Edits to a helical minibinder against an alphaproteobacterial MPN domain-containing protein

The binder covered a patch formed mainly by two helices of an MPN domain-containing protein from Alphaproteobacteria. Nonpolar side chains filled the middle of this patch, and charged ones lined its edges. All structures and binding outcomes here were computational predictions, and none was measured experimentally.

Target sequence: MFDNWRAVTDYARAELAGQMTEQARTLYLDGRNQLISEKIQEGTVDTAPLYPREVVRGALEAGASALILIHNHPSGDPTPASADISVTRVVVEAAKVFDISVHDHLIVGRGEVFSMRGRGLL

Starting binder, 91 residues: DDYKVSKEAKKFIDLLIKILESDDDDADSDEAKYRKIFRELRKFYRSLKRKGASKKDLEIVLELFDIMFDAFANKLSVKALIKLLKKFRAR

Modelled complex:
Amino acid sequence: MFDNWRAVTDYARAELAGQMTEQARTLYLDGRNQLISEKIQEGTVDTAPLYPREVVRGALEAGASALILIHNHPSGDPTPASADISVTRVVVEAAKVFDISVHDHLIVGRGEVFSMRGRGLL
Amino acid sequence: DDYKVSKEAKKFIDLLIKILESDDDDADSDEAKYRKIFRELRKFYRSLKRKGASKKDLEIVLELFDIMFDAFANKLSVKALIKLLKKFRAR
């Protein structure tokens, strides 16, 4: 189901565009990129609500082989902050040790989606 | 108090410590040892889940995960991690 880049970005846009606060979602996927579960975390306007331990712990609990990180910027600007990049790299590094693929981190703005993998940040 | 470590979990922790103390492969870095013990933790968790282990038993393994993850993320030495695992084992 989520083995199609357009499907994932359409989902991210539909669920997170226009949110007034930051919300993060982690999509946990099996070996066929089928969605096992979704974890939703609410943040504040100033803080990315991504916690590397919680993300990887969720993958263990779900029995996931892969995951996708998604969050929005209420400002409408999907450009990642330095903290967004830093936390993503911690997740990727830890996930490698667990043999879990981090497919992307998508940041949703007003109608645009920024792909960290598409920009070589992963 | 709520997290008494079962006999099966103690045996598993002993396996982790054995891996961390091993010098069988001179090329093993701290990172490589972390990779091995995380792989073993994942196998153990899956095995318990398949056997229908209680939520409390699974929670103990998740607490082990938290300890190992924090040690990895903070780049703790293998020696420091062994101390933490021994302390957890004694609970």

On the binder's second helix, R35 and F38 lay against target V97, and Y45 against target L60 and E61. Its third helix placed L62, F65, F69 and F72 along the patch, while D66 and D70 paired with target arginines. Each mutant was compared with the parent, meaning the best design up to that point. Edited positions always belong to the binder.

1. Changing L to A at position 62, in the third helix, made predicted binding much weaker. The leucine had rested on target R57, L60 and E61, which alanine only grazed, and binder R42 lost its hydrogen bond to the backbone of target A64. In this background, the longer side chain probably supplied useful packing.

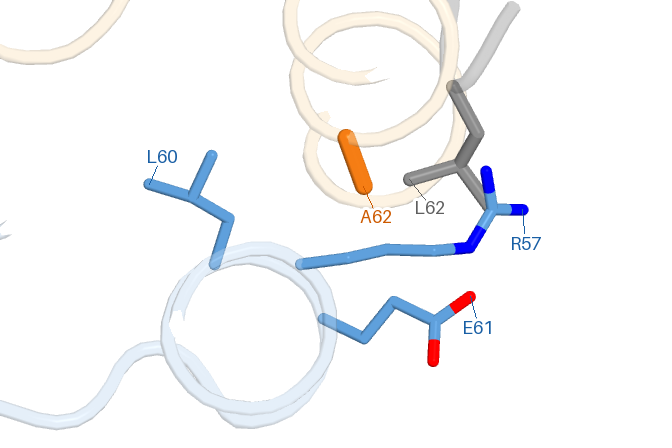
L to A at position 62 beside target R57, L60 and E61, with the old side chain gray, the new one orange and target residues blue. In every panel, a dashed line is a polar contact in that particular model; the text follows the consensus of the predictions, so the two can differ.

2. This mutant combined L to A at position 62, F to V at 69, F to Y at 72 and K to R at 86, and was far inferior by the score. Binder F69 had reached target P52, R53, V56 and A94, whereas valine kept only R53. Positions 62 and 72 also lost packing, and 86 stayed off the interface. No single edit could be blamed.

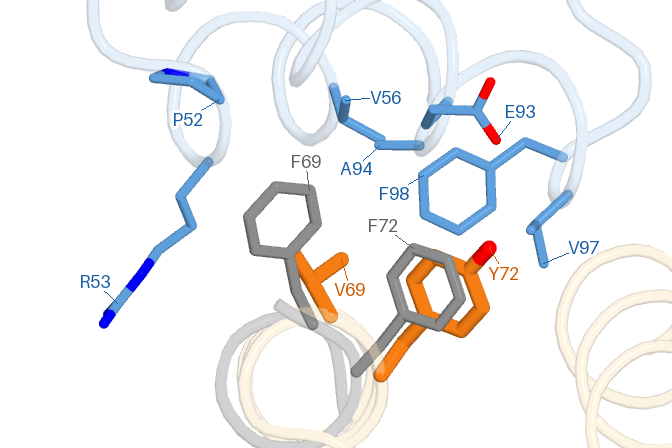
F to V at position 69 and F to Y at 72, near target P52, R53, V56, A94 and V97.

3. With F to N at position 65, the modelled interaction got stronger. Asparagine still touched target L60 and F98 but gave up the ring's contacts with V56 and R57, while binder E31 gained contact with target V97. A smaller residue may have let the helices settle more comfortably, although the contacts alone did not establish this. The mutant became the parent.

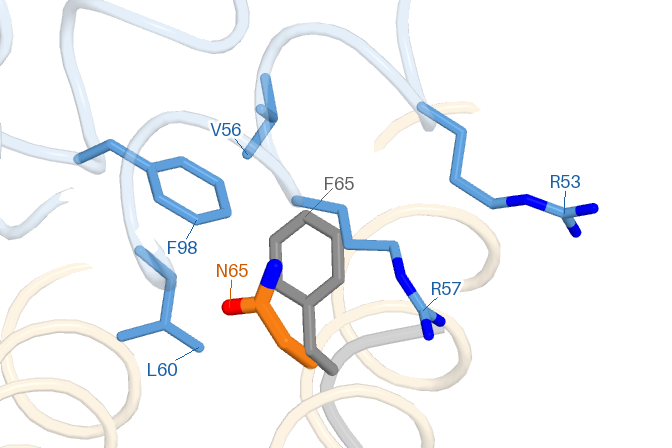
F to N at position 65, near target V56, R57, L60 and F98.

4. The edits E to R at position 31, L to R at 62, F to R at 69 and F to L at 72 gave a much weaker predicted binder, with no reliable placement on the target. Two of the arginines replaced nonpolar residues beside target R53 and R57. Charge repulsion and lost packing were both plausible causes.

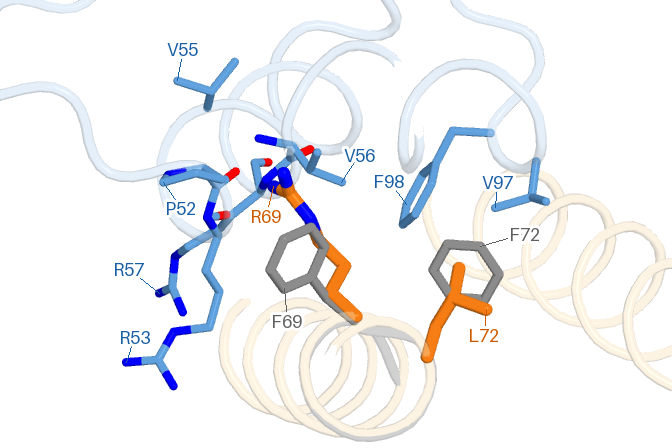
F to R at position 69 and F to L at 72, superimposed on the parent's pose near target R53, V56 and V97.

5. After F to P at position 38, E to Q at 59, D to E at 66 and F to W at 69, predicted binding was far weaker. The binder shifted, and its W69 lay on target E93 and A94, away from P52, R53 and V56. Positions 59 and 66 both lost salt bridges to target R57. Proline scarcely reached target V97 and may also have distorted the second helix.

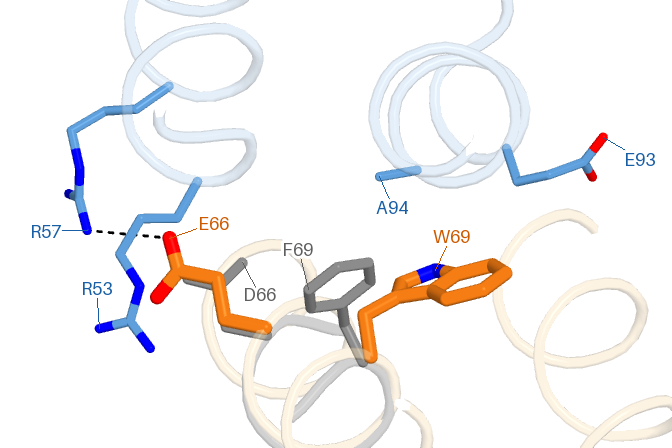
F to W at position 69 and D to E at 66, near target R53, R57, E93 and A94, with the parent superimposed on the new pose.

6. Combining E to M at position 59, L to N at 62, N to S at 65 and D to S at 70 weakened the modelled interaction greatly. No dependable binding arrangement emerged. The edits removed acidic partners of target R57 and R53 along with a leucine that had covered target L60, so several losses may have added up.

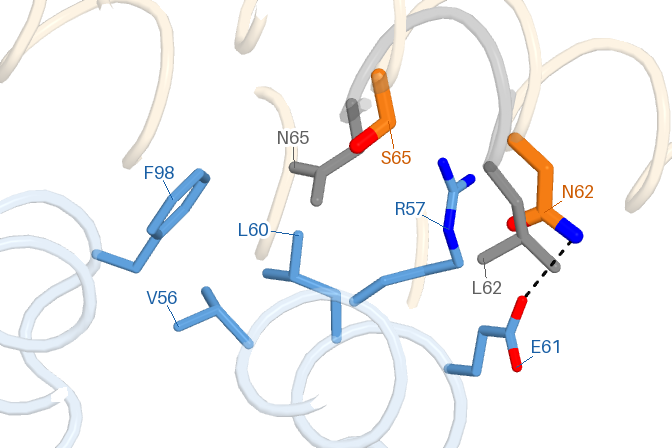
L to N at position 62 and N to S at 65, near target R57, L60, E61 and F98.

7. The single edit F to L at position 69 was expected to give a much weaker binder. The ring had sat among target P52, R53, V56 and A94, and with leucine the binder could no longer be positioned with confidence. Since both residues are hydrophobic, the site apparently required phenylalanine's reach and flat shape.

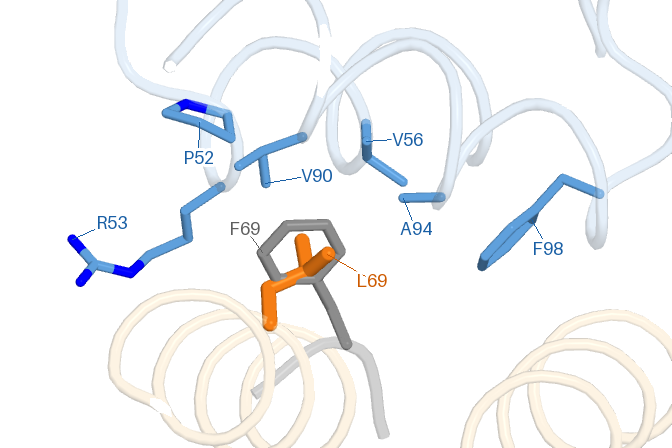
F to L at position 69, among target P52, R53, V56 and A94.

8. A mutant carrying Y to F at position 45, K to A at 49, D to P at 66 and F to L at 69 was far inferior by the score. Its placement was uncertain, as with leucine at 69 alone, so the other edits could not be judged. Proline removed a salt bridge partner of target R57 and would ordinarily disrupt a helix.

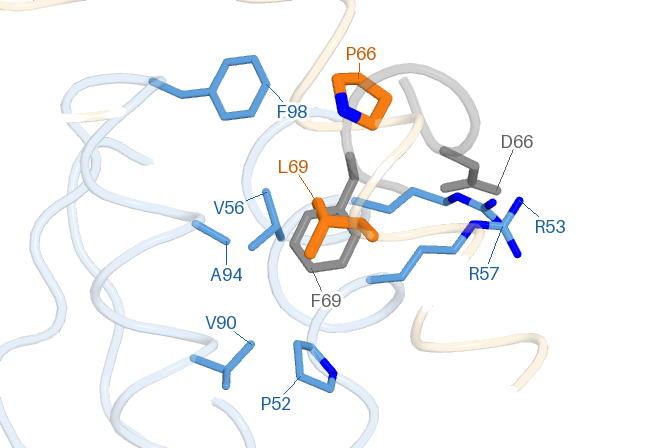
F to L at position 69 and D to P at 66, near target P52, R53, V56 and R57.

9. With R to W at position 46, E to P at 59, N to E at 65 and D to M at 70, predicted binding weakened sharply. The complex had no well-defined arrangement. Acidic partners of target R57 and R53 were removed, and a charge was introduced where binder N65 had met nonpolar target L60 and F98. Either could have contributed.

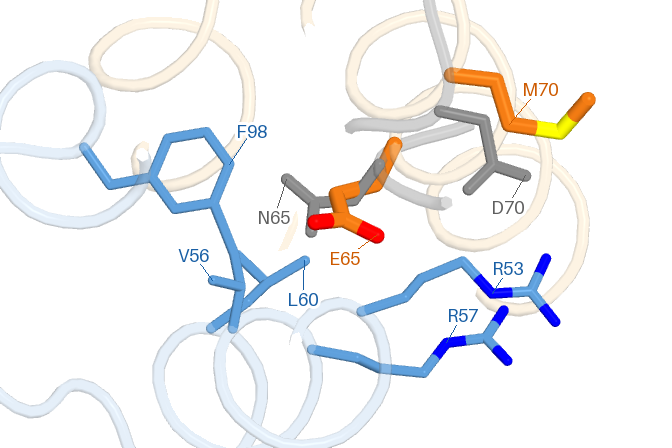
N to E at position 65 and D to M at 70, near target R53, R57, L60 and F98.

10. Changing F to W at position 38 made the modelled interaction much weaker. Phenylalanine had lain on target V97 and F98, but tryptophan met V90 and E93 as the binder moved. Binder E31 and R35 left target V97, and R35 lost its hydrogen bond to the backbone of target K96. The larger ring probably did not fit the original site.

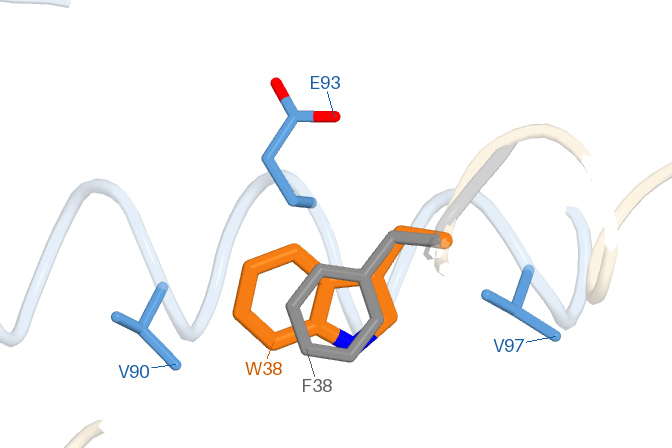
F to W at position 38, near target V90, E93 and V97, with the parent superimposed on the new pose.

11. Together, F to A at position 38, L to A at 62, F to Y at 72 and A to V at 73 gave stronger predicted binding. Binder Y72 kept the packing on target A94 and V97 and added a hydrogen bond to E93, a natural partner for its hydroxyl. Binder V73 made a new nonpolar contact with target V90. The alanines at 38 and 62 retained only target F98 and R57, respectively. No edit could be credited alone, and the cost of alanine at 62 in the first mutant was either absent or outweighed. All four were carried into the new parent.

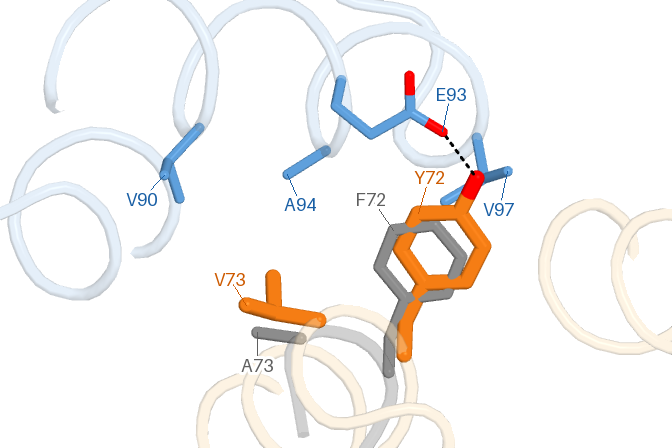
F to Y at position 72 and A to V at 73, near target V90, E93, A94 and V97.

12. The set L to G at position 41, Y to Q at 45, D to Y at 66 and D to N at 70 was far inferior by the score. The binder moved, and the salt bridges from 66 and 70 to target R57 and R53 gave way to packing and a hydrogen bond. Binder Q45 bonded to the backbone of target L60 in place of the ring's packing. These neutral contacts seemingly did not compensate, and glycine may have loosened the helix.

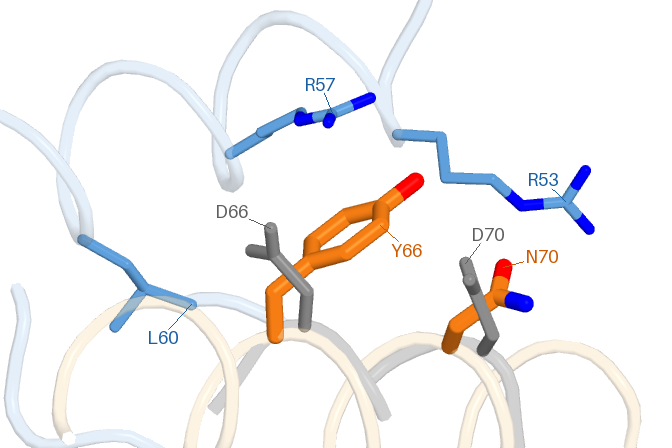
D to Y at position 66 and D to N at 70, near target R53 and R57, with the parent superimposed on the new pose.

13. Predicted binding after E to F at position 31, N to V at 65, F to Y at 69 and D to Y at 70 was much weaker. Binder Y69 kept target P52 and A94 but lost R53, V56 and F98, perhaps because its hydroxyl suited the site poorly. The salt bridge from 70 to target R53 also disappeared. Valine preserved the contacts at 65, and binder F31 moved from target V97 to K96.

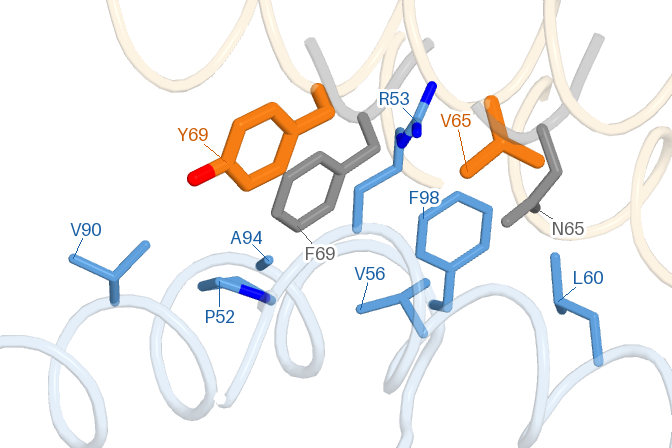
F to Y at position 69 and N to V at 65, near target P52, V56, L60, A94 and F98.

14. With D to E at position 66, the modelled interaction got much weaker. Glutamate kept both the salt bridge to target R57 and the packing on R53, so its own contacts did not explain the result. Binder Y72, however, lost packing on target E93 and A94, suggesting that the extra length nudged the third helix.

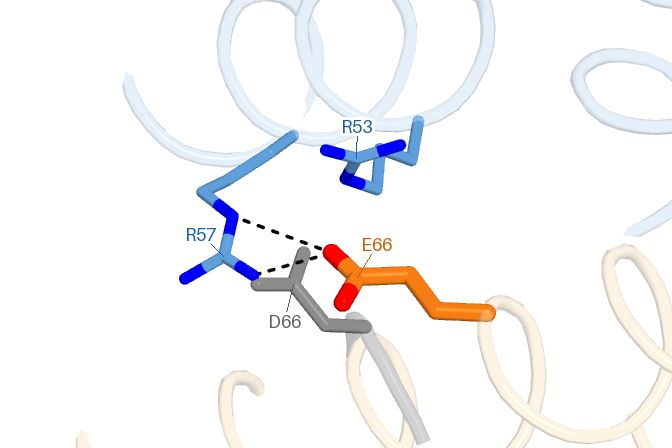
D to E at position 66, beside target R53 and R57.

15. Changing R to S at position 46 left predicted binding about the same. Neither residue held a lasting contact with the target, which probably explained the tolerance, although binder Y34 lost contact with target V97. The parent was retained.

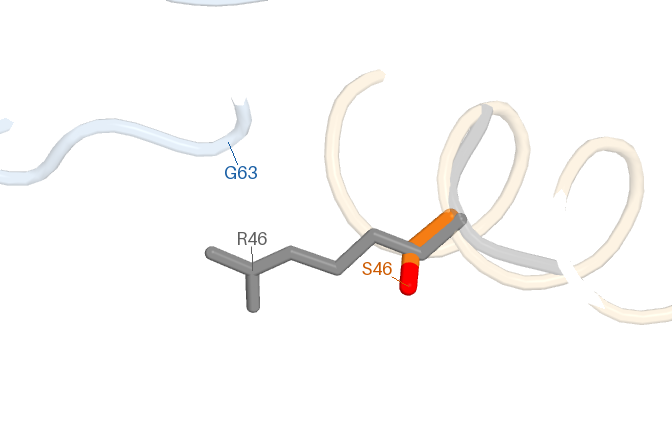
R to S at position 46, near target G63.

16. A mutant with E to F at position 31, R to K at 35, K to A at 36 and E to D at 63 was comparable to the parent by the score. Binder F31 covered target K96 and V97, binder K35 paired with target D99, and 36 remained off the interface. Binder D63 gained a salt bridge to target R57 as binder E59 lost one. These edits were not kept.

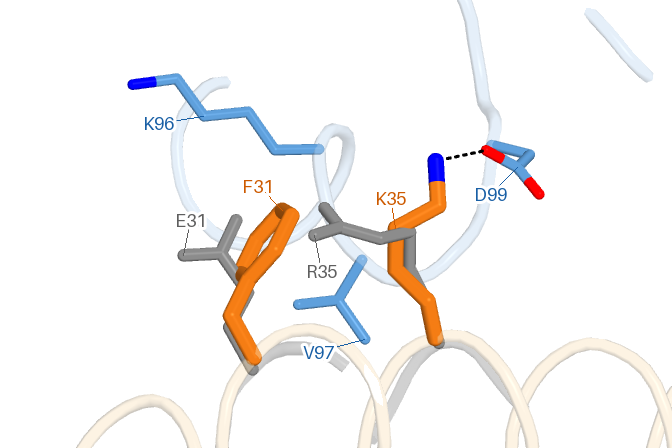
R to K at position 35 and E to F at 31, near target K96, V97 and D99.

17. With Y to W at position 45, the modelled interaction was essentially unchanged. Both rings lay on target L60 and E61, so this edge of the patch appeared to accept extra bulk without rewarding it. Tyrosine was retained.

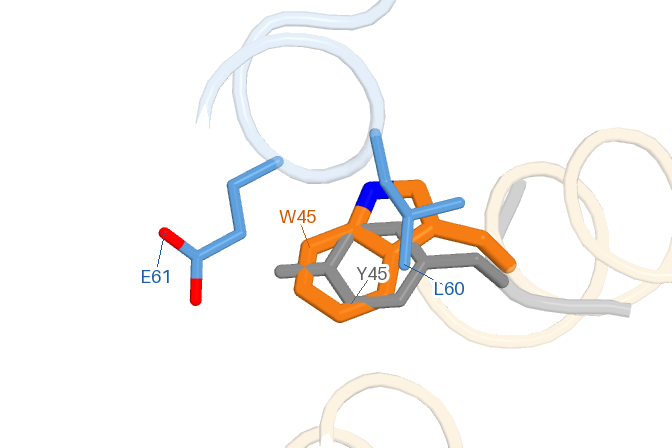
Y to W at position 45, beside target L60 and E61.

18. The edit N to H at position 65 was expected to give a weaker binder. Histidine added target V56 and R57 to asparagine's contacts with L60 and F98, while binder E31 and Y34 left target V97. This echoed the original phenylalanine, suggesting that a ring here made local contacts at the expense of the overall fit.

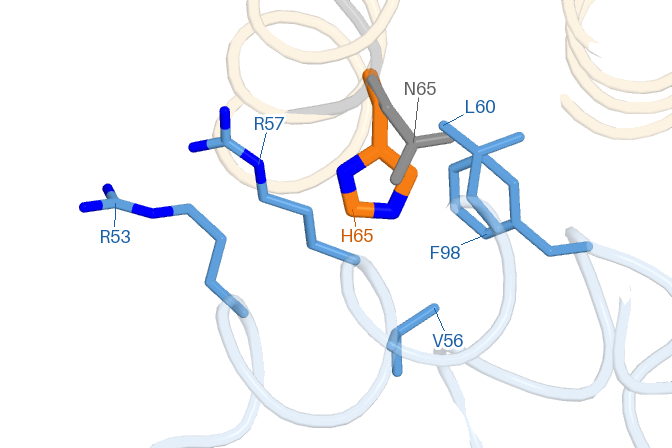
N to H at position 65, near target V56, R57, L60 and F98.

19. Changing E to D at position 63 made no appreciable difference to predicted binding. Aspartate formed a salt bridge with target R57, which glutamate had hardly reached, but binder E59 lost its own. One acidic partner apparently substituted for another, and the parent stood.

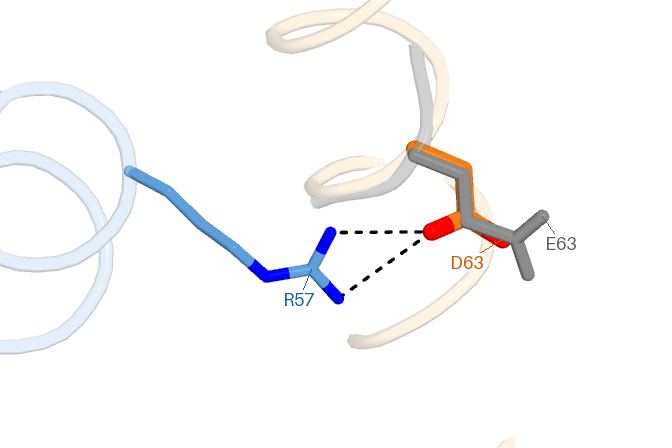
E to D at position 63, beside target R57.

The best design overall was mutant 11, which was far superior to the start by the score and had a confidently modelled interface. It carried F to A at position 38, L to A at 62, F to N at 65, F to Y at 72 and A to V at 73.

Final binder: DDYKVSKEAKKFIDLLIKILESDDDDADSDEAKYRKIARELRKFYRSLKRKGASKKDLEIVAELNDIMFDAYVNKLSVKALIKLLKKFRAR

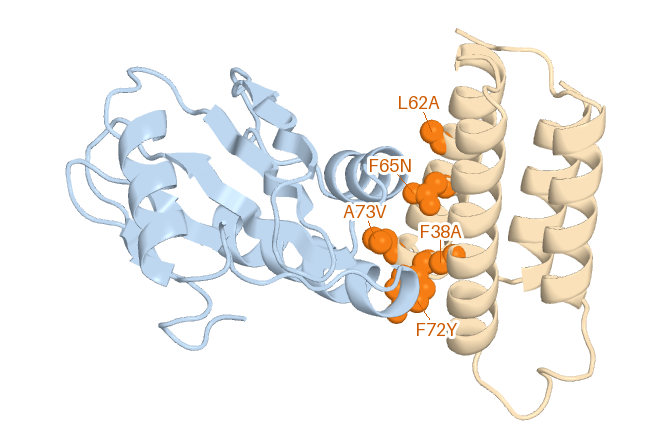
The final complex, with the target pale blue, the binder pale orange and side chains that differ from the start as orange spheres.

Against this target, the predictions favored phenylalanine at binder position 69, seated among target P52, R53, V56, A94 and F98. They preferred the short acid aspartate at 66, facing target R57, and were consistent with a need for an acid at 70, facing target R53, although 70 was never edited alone. Small, neutral asparagine outperformed either ring tried at 65. Tyrosine at 72, against target E93, and valine at 73, against target V90, were favored as a group with alanines at 38 and 62. Position 45 accepted tyrosine or tryptophan over target L60 and E61.

The predictions argued against replacing the phenylalanine at 69, lengthening the acid at 66, placing tryptophan at 38, or trimming 62 by itself in the starting design. Mutants that introduced proline or removed acids facing the target arginines also fared poorly, though always alongside other edits. Additional contacts helped less consistently than side chains sized to preserve the seating of both binder helices.